Designing a minibinder for pyridoxine 5'-phosphate synthase

How can a small protein cover leucine, tryptophan and tyrosine side chains while accommodating the acidic groups beside them? That is the problem posed by this largely helical site on pyridoxine 5'-phosphate synthase from Bdellovibrio bacteriovorus.

Target sequence: MKHKIRLGVNVDHVATLRQVRGGTTAYPNLLDMVKKSVKGGAEQITIHLREDRRHIQLEDLKVLSKHCSVPLNLEMAATSQMVTYAKKYRPDWVCFVPEKRAELTTEGGLDVKKGFKKMFPMVEKLQRIGIEISMFIEPSLEQVEASYEIGADAVEFHTGKWVMLKGARKAAEWKRLCDAAEWAHYLGLNVHAGHGLDYEHSKLINKLPHLQEVNIGHSLVCYALEHGMEESVRKMRKILK

Starting binder: MTEDQERFRFILELAEGKRRGKLAEVIEAARGNETKERWARLFQRAASRHPLDDLEAFARRFV

Co-folded model of the target and the binder:
Amino acid sequence: MKHKIRLGVNVDHVATLRQVRGGTTAYPNLLDMVKKSVKGGAEQITIHLREDRRHIQLEDLKVLSKHCSVPLNLEMAATSQMVTYAKKYRPDWVCFVPEKRAELTTEGGLDVKKGFKKMFPMVEKLQRIGIEISMFIEPSLEQVEASYEIGADAVEFHTGKWVMLKGARKAAEWKRLCDAAEWAHYLGLNVHAGHGLDYEHSKLINKLPHLQEVNIGHSLVCYALEHGMEESVRKMRKILK
Amino acid sequence: MTEDQERFRFILELAEGKRRGKLAEVIEAARGNETKERWARLFQRAASRHPLDDLEAFARRFV
């Protein structure tokens, strides 16, 4: 069955649990949880290979590059080392995310405008070998425009502020998300969204104009502790259109 | 005036120029202003892929 919105499942926090004892255990098994996620309806798997290896390890990228049966999305900092890893392991998508304070906008997304000169050749190199590029940004028109100009295939809007706000401020942030999504669409960018989404907010995110993909992690892993990963993902798949 | 207001005021000026067959004149008048030159390129991208009426309605929400 083909869905309107692609469900990307971020499995970083499976690896968080594995690493919490200093990497001394093999459980929870990341590939097993990926397979259960796919069985539950994940259409993409997302991992963030951080420089500090807080959760996902390089070996995880290597294993998933060979054995993940759905598209693999690699979230990474815009560094030459990370570009080298992406070229070697060939994920289907790379999402550039901030890891250092200097790379952030005020709201916690990647500052594409500020980092444009550094990132432009990285985007070109990865696209040349068939990797699609998204930028993890705040829903600002300026960052959408910079993402278009750098040649990205998509933007992923940071939804964390919207999730946390209430009342009139939440409605205002929703309008900002909608305006940014529409502008991205006018410029030919694919529209993705993520960060902080839970089952309740995913009911609402269905209404974001032009939304093609969500990436959801923490809430799914939390639910899976009680109900299993397959059921956690299946529940989310039923909520999303 | 905010940058978003400035952008979409200029986009509306570009759209009016396009309706009147005068888009090149609006763009030329902005030559030397890097910000407006950039906004003109963004307008042309959007207008080439979408109905002008829709783009204008969107732009009016900011001004």
């Amino acid at each position: 069955m083909k869905h309107k919105i692609r469900l990307g499942v971020n499995v970083d926090h499976v690896a968080t649990l594995r690493q919490v004892r200093g990497g001394t255990t093999a459980y929870p098994n990341l590939l097993d949880m990926v397979k259960k996620s796919v069985k539950g309806g994940a259409e993409q798997i997302t991992i963030h290979l951080r420089e500090d290896r807080r959760h996902i390890q390089l070996e995880d990228l290597k294993v998933l590059s060979k054995h993940c049966s759905v598209p693999l999305n690699l979230e990474m900092a815009a560094t030459s080392q990370m570009v080298t890893y992406a070229k070697k392991y060939r994920p289907d998508w790379v999402c550039f995310v901030p890891e250092k304070r200097a790379e952030l906008t005020t709201e916690g997304g990647l500052d594409v405008k500020k980092g444009f000169k550094k990132m432009f050749p990285m985007v070109e190199k990865l696209q040349r070998i068939g990797i699609e590029i998204s930028m993890f940004i705040e829903p600002s028109l300026e960052q959408v425009e910079a993402s278009y100009e750098i040649g990205a295939d998509a933007v992923e809007f940071h939804t964390g502020k919207w999730v946390m706000l209430k009342g009139a401020r939440k409605a205002a942030e929703w309008k900002r998300l909608c305006d940014a999504a529409e502008w991205a669409h006018y410029l030919g960018l694919n529209v993705h969204a993520g960060h902080g989404l839970d089952y309740e907010h995913s009911k609402l995110i269905n209404k974001l104009p032009h939304l093609q993909e969500v990436n959801i992690g923490h809430s799914l892993v939390c639910y899976a502790l009680e109900h299993g990963m397959e059921e956690s993902v299946r529940k989310m798949r039923k909520i999303l259109k | 005036m905010t940058e978003d207001q400035e952008r979409f005021r200029f986009i509306l000026e570009l759209a009016e120029g396009k309706r009147r067959g005068k888009l090149a004149e609006v763009i030329e008048a902005a030559r030397g202003n890097e910000t407006k030159e950039r906004w003109a390129r963004l307008f042309q991208r959007a207008a080439s892929r979408h109905p002008l009426d829709d783009l204008e309605a969107f732009a009016r929400r900011f001004v």

All structures here, and all gains or losses in binding, are computed rather than measured. The binder has 63 residues, so every residue numbered above 100 belongs to the target. Each step mutates the working design, meaning the best so far, and is compared with it.

Step 1. L42A and R45Q alter helix 3, where L42 lies against E145, Y148 and L187, and R45 touches Y148 and L187 and hydrogen-bonds to the L187 backbone. The pair is predicted to strengthen binding and is kept. A42 now meets W183, while Q45 preserves the arginine's contacts and adds a hydrogen bond to Y148. R41 replaces R38 as the salt-bridge partner of E149. Alanine may let the helix settle closer, but either mutation could be responsible.

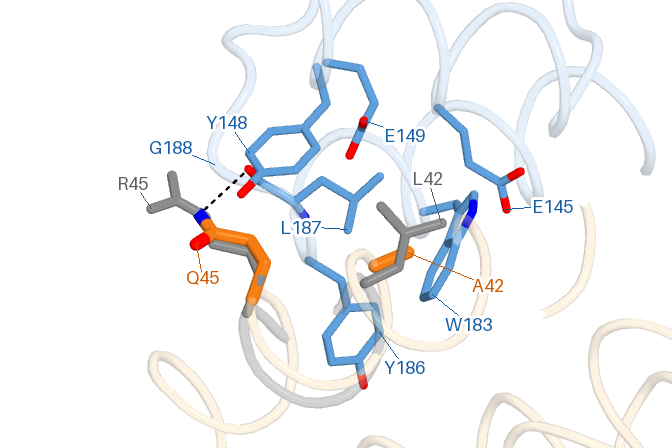
L42A and R45Q near Y148, W183 and L187, with old side chains gray, new ones orange and target residues blue. Each close-up shows one of several predicted models, with close polar atoms joined by dashes; only those that persist from model to model count as bonds in the text.

Step 2. F8L changes a ring that rests on L141 and W183, and A46I enlarges a residue facing Y186. The calculation strongly disfavors the result. L8 only grazes its partners; I46 reaches W183, Y186 and L187, but A42 loses W183 and Q45 loses L187. Leucine probably underfills its space, while isoleucine may push its neighbors off the target.

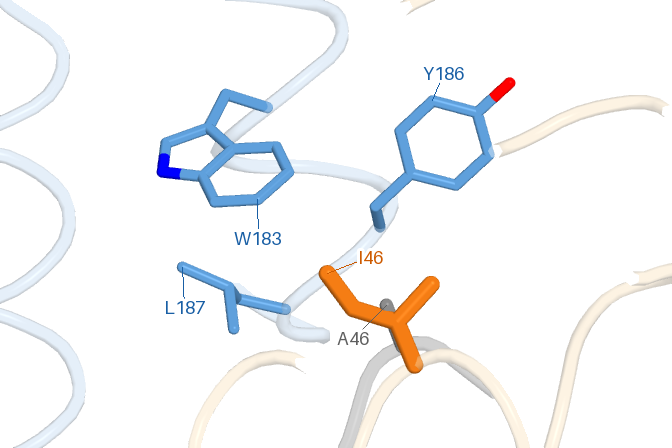
A46I beside target residues W183, Y186 and L187.

Step 3. Q45R replaces the hydrogen-bond partner of Y148, and D54E lengthens a residue whose backbone bonds to Y186. This variant is predicted to bind far more weakly. The backbone bond survives, but the Y148 bond and the salt bridge from R61 to E182 disappear. Both losses may matter.

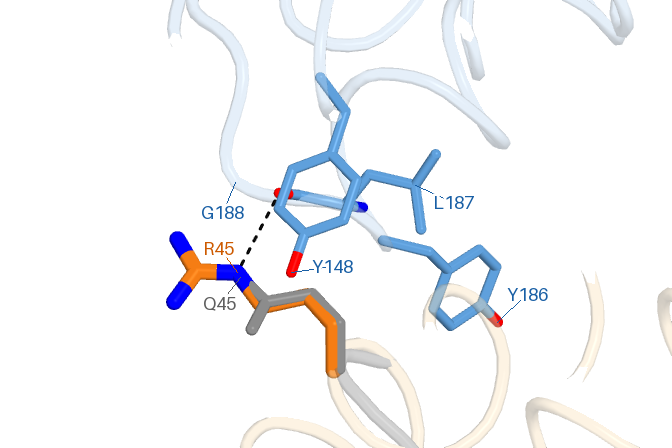
Q45R with target residues Y148 and L187.

Step 4. R7Y exchanges an arginine that touches L141 and pairs with E145, and R49V shortens one that lies on G188. By the model, binding becomes much less likely. No reliable bound arrangement emerges, so there are no new contacts to interpret. Losing the positive charge beside E145 is one plausible cause.

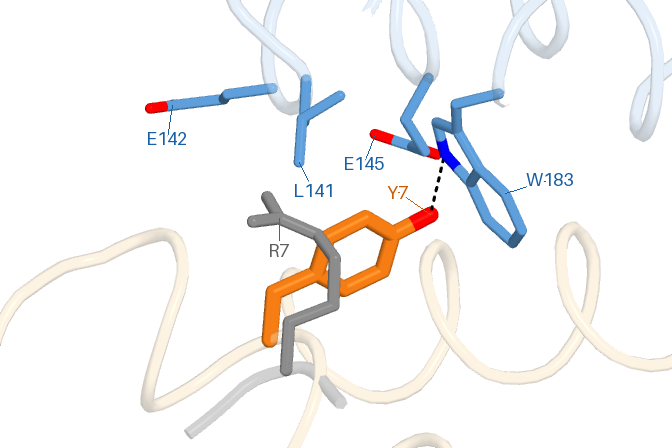
R7Y shown with L141, E142, E145 and W183.

Step 5. R49V, at the G188 contact, now comes with H50R, in a loop position resting on H185 and Y186. These mutations are predicted to diminish binding sharply. V49 just brushes Y186, R50 hydrogen-bonds to H185 while staying on Y186, and F58 leaves D179. The new bond apparently cannot repay the lost packing. Valine 49 is suspect, having also appeared in step 4, but is not isolated.

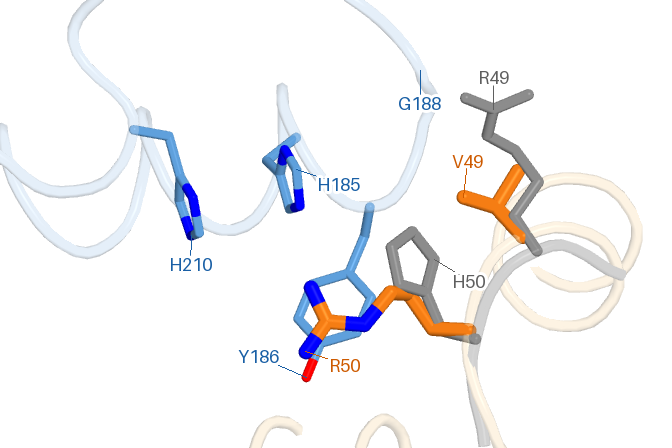
R49V and H50R near H185, Y186 and G188.

Step 6. R38W removes a positive charge close to the target's K113, and W39V removes a hydrogen-bond donor to E145. The calculation disfavors the pair. W38 spreads over K113, F116, A146 and E149, yet V39 hardly reaches E145, and Q45 loses its bond to Y148. Extra packing at the edge seems a poor trade for these hydrogen bonds.

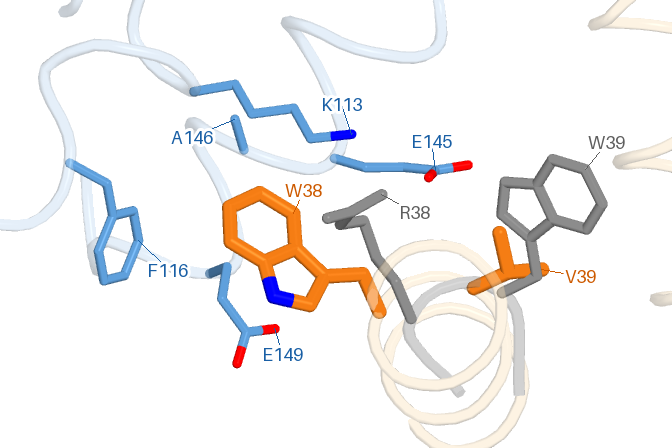
R38W and W39V with K113, F116, E145 and E149.

Step 7. E3D shortens an acid near the similarly charged E142, while D4Y puts a ring in place of an aspartate touching L141. Predicted binding weakens greatly. D3 has no lasting contact, and Y4 lies on L141 and bonds to its backbone. Both F8 and A42 lose W183, suggesting that making room for tyrosine disturbs the central packing.

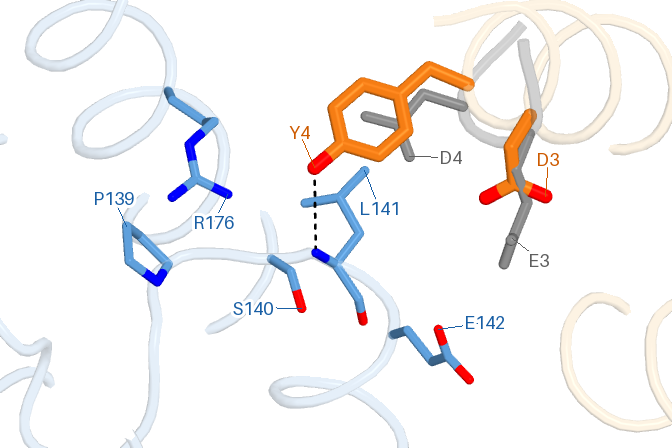
E3D and D4Y near target residues L141 and E142.

Step 8. R7K changes the residue contacting L141 and E145, and F58R replaces a ring spanning D179, E182, W183 and Y186. The variant is far less likely to bind, by the model, which cannot place it with confidence. Arginine might suit the nearby acids, but probably cannot replace phenylalanine against the aromatic rings. Lysine at position 7 may also contribute.

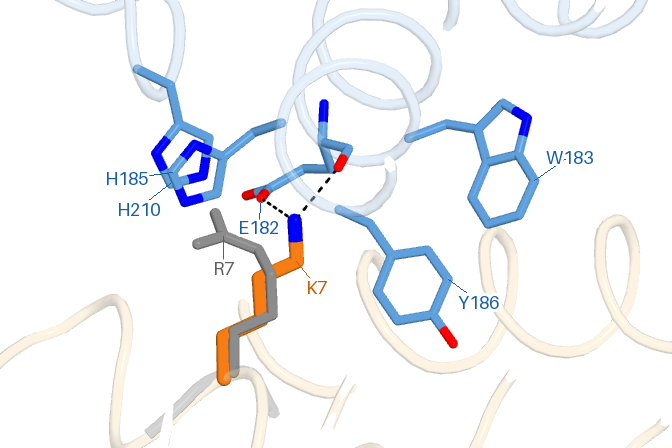
R7K, with the old binder laid onto the new pose, shown with E182, W183 and Y186.

Step 9. T35D adds a charge at a position with no stable target contact, and L55I reshapes a side chain on Y186. The calculation slightly favors this pair, which joins the step 1 mutations in the working design. D35 grazes K113, I55 stays on Y186, and packing appears between A42 and L187 and between D54 and Y186. A snugger fit or a weak attraction to the lysine could explain the small gain.

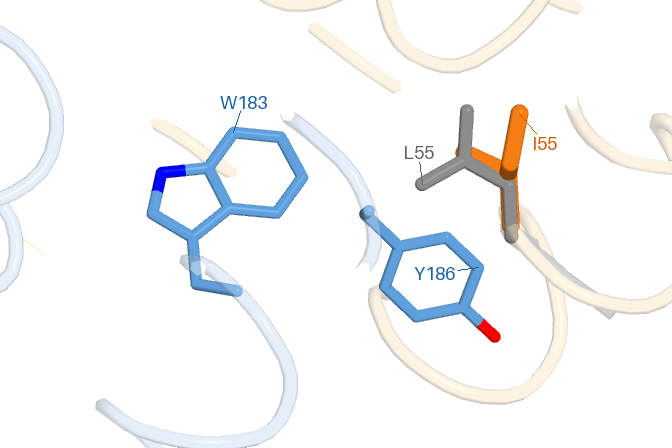
L55I beside target residues W183 and Y186.

Step 10. Q45R again replaces the glutamine bonded to Y148, this time with R49Q, at an arginine skimming Y186 and G188. Predicted binding is essentially unchanged, and neither mutation is kept. R45 holds L187 but lacks the Y148 bond, Q49 has no steady partner, and R38 gains a salt bridge to E142. Arginine can thus be tolerated at 45, which casts some suspicion on D54E in step 3.

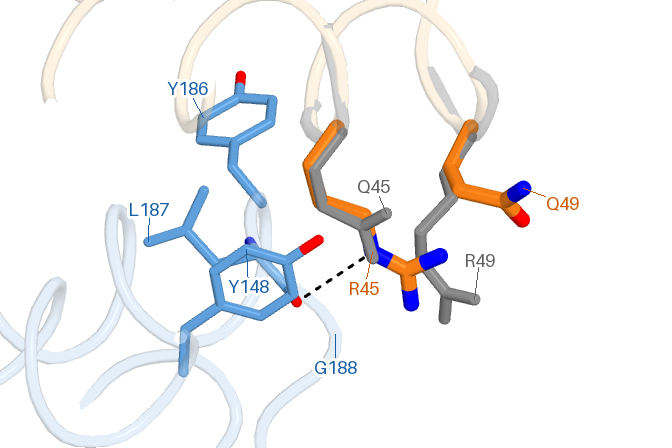
Q45R and R49Q with Y148, Y186, L187 and G188.

Step 11. R7H substitutes the arginine on L141 and E145, and I55L restores leucine against Y186. Together they are predicted to weaken binding markedly. L55 keeps its contact, but H7 makes no lasting one, I11 loses W183 and A42 loses L187. Since the step that introduced I55 gained little, the short, mostly neutral histidine is the likelier cause.

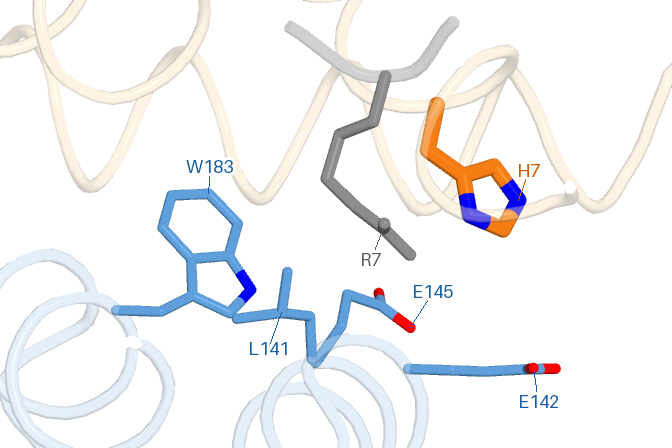
R7H with target residues L141, E145 and W183.

Step 12. R38Y replaces an arginine that sits near K113 and now forms a salt bridge with E145, while A46V enlarges the alanine on Y186. The model finds binding much less likely and gives no trustworthy placement. The missing charge may matter, as may crowding at position 46, which would agree with step 2.

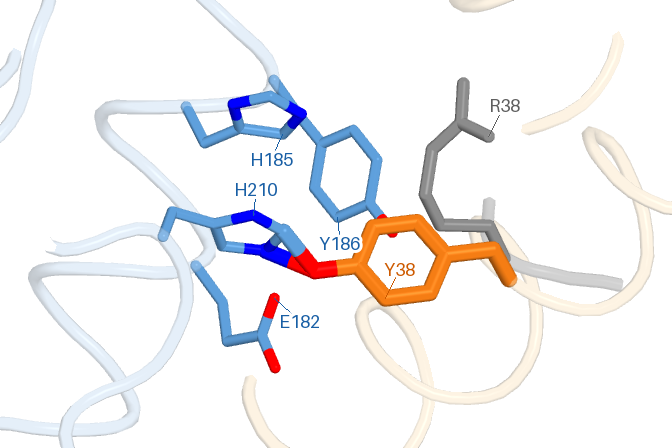
R38Y, with the old binder overlaid on the new pose, shown with E182, H185 and Y186.

Step 13. I11M alters a contact with W183, and D54E alters a residue that both touches Y186 and bonds to it through its backbone. The variant is predicted to bind more weakly. M11 still meets W183, but E54 scarcely reaches Y186, and A42 loses W183 and L187. As in step 3, the longer acid may fit poorly, although methionine could share the blame.

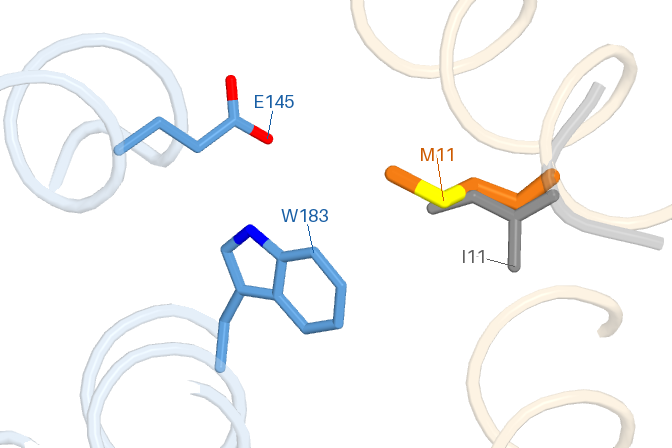
I11M near target residues E145 and W183.

Step 14. K22E reverses a charge in helix 2 that has no steady target partner, and R49Q neutralizes the arginine brushing Y186 and G188. The pair is predicted to boost binding and enters the working design. Neither new residue holds a target contact, so the interface contacts do not explain the gain.

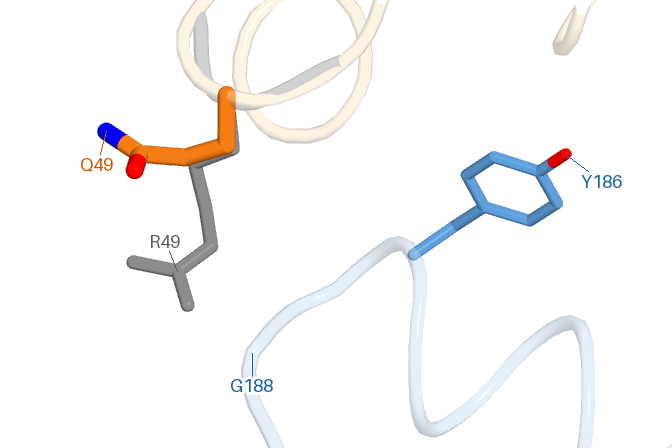
R49Q shown with target residues Y186 and G188.

Step 15. E6K in helix 1 and A30G in helix 2 change residues that do not stably touch the target. This design is predicted to bind more tightly, and both mutations are carried forward. K6 and G30 also stay off the target, but E3 no longer lies close to E142. Reduced repulsion is a possible, indirect explanation.

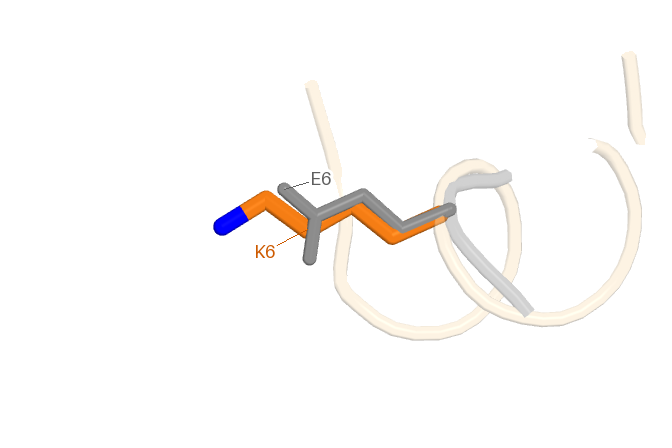
E6K, with no target residue near enough to draw.

Step 16. R38E reverses the charge paired with E145, and Q45T shortens the residue bonded to Y148 and the L187 backbone. The calculation heavily disfavors the combination and finds no dependable bound position. Glutamate would be expected to repel E145, and threonine is probably too short to make glutamine's bonds.

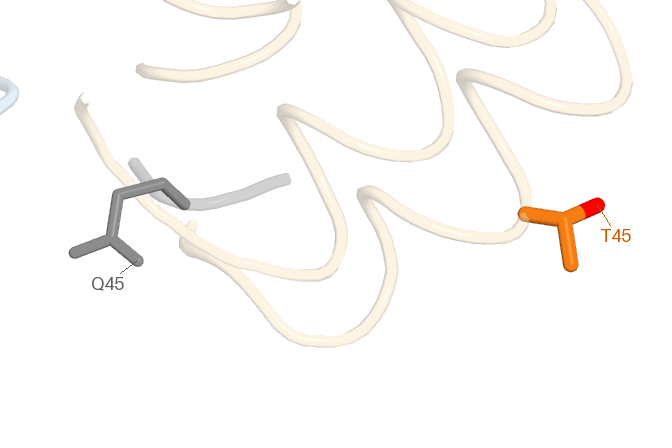
Q45T, with the old binder laid onto the new pose and no target residue close enough to draw.

Step 17. A42L and Q45R restore the starting residues where alanine touches W183 and L187 and glutamine bonds to Y148 and L187. The reversal is predicted to diminish binding greatly. L42 returns to E145, Y148 and L187 without meeting W183, R45 lacks the Y148 bond, and D4 and R7 both lose L141. Because Q45R is tolerated in step 10, leucine's bulk is the likelier problem.

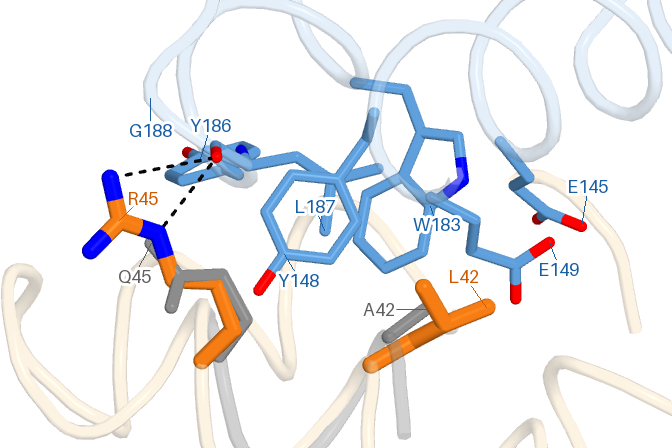
A42L and Q45R with E145, Y148, W183 and L187.

The best design overall is that of step 15, carrying E6K, K22E, A30G, T35D, L42A, R45Q, R49Q and L55I. It is predicted to bind far more tightly than the start, with a confidently modelled interface.

Final binder: MTEDQKRFRFILELAEGKRRGELAEVIEAGRGNEDKERWARAFQQAASQHPLDDIEAFARRFV

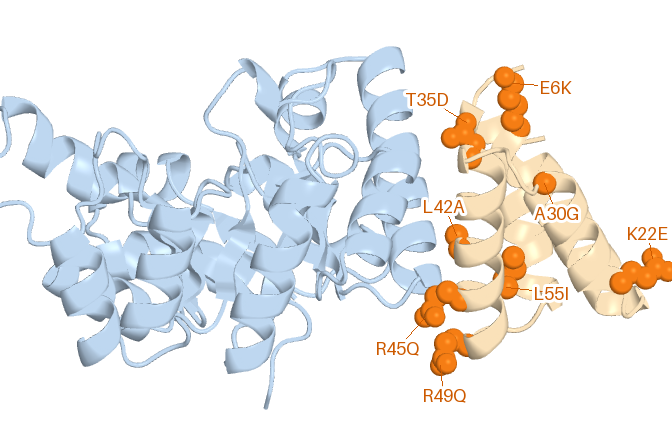
The final complex, with the target pale blue, the binder pale orange and side chains that differ from the start as orange spheres.

What does this target want? The predictions favor a closely fitted nonpolar center: F8 and I11 on W183, F8 and F62 on L141, F58 across W183 and Y186, and H50, D54 and I55 around Y186. Alanine appears to suit positions 42 and 46, where room seems limited, and glutamine at 45 can bond to both Y148 and the L187 backbone. Around this center, they favor arginines facing the acids, with R7 and R38 at E145, R41 at E149, and R61 at D179 and E182, supported by a hydrogen bond from W39 to E145.

Because the mutations come in pairs, single-position preferences remain inferences. With that caution, the predictions argue against enlarging 42 or 46, lengthening D54, putting valine at 49, or giving up the rings at 8 and 58 or the arginines at 7 and 38. They also disfavor new contacts at the edge that come at the expense of packing on W183 and Y186.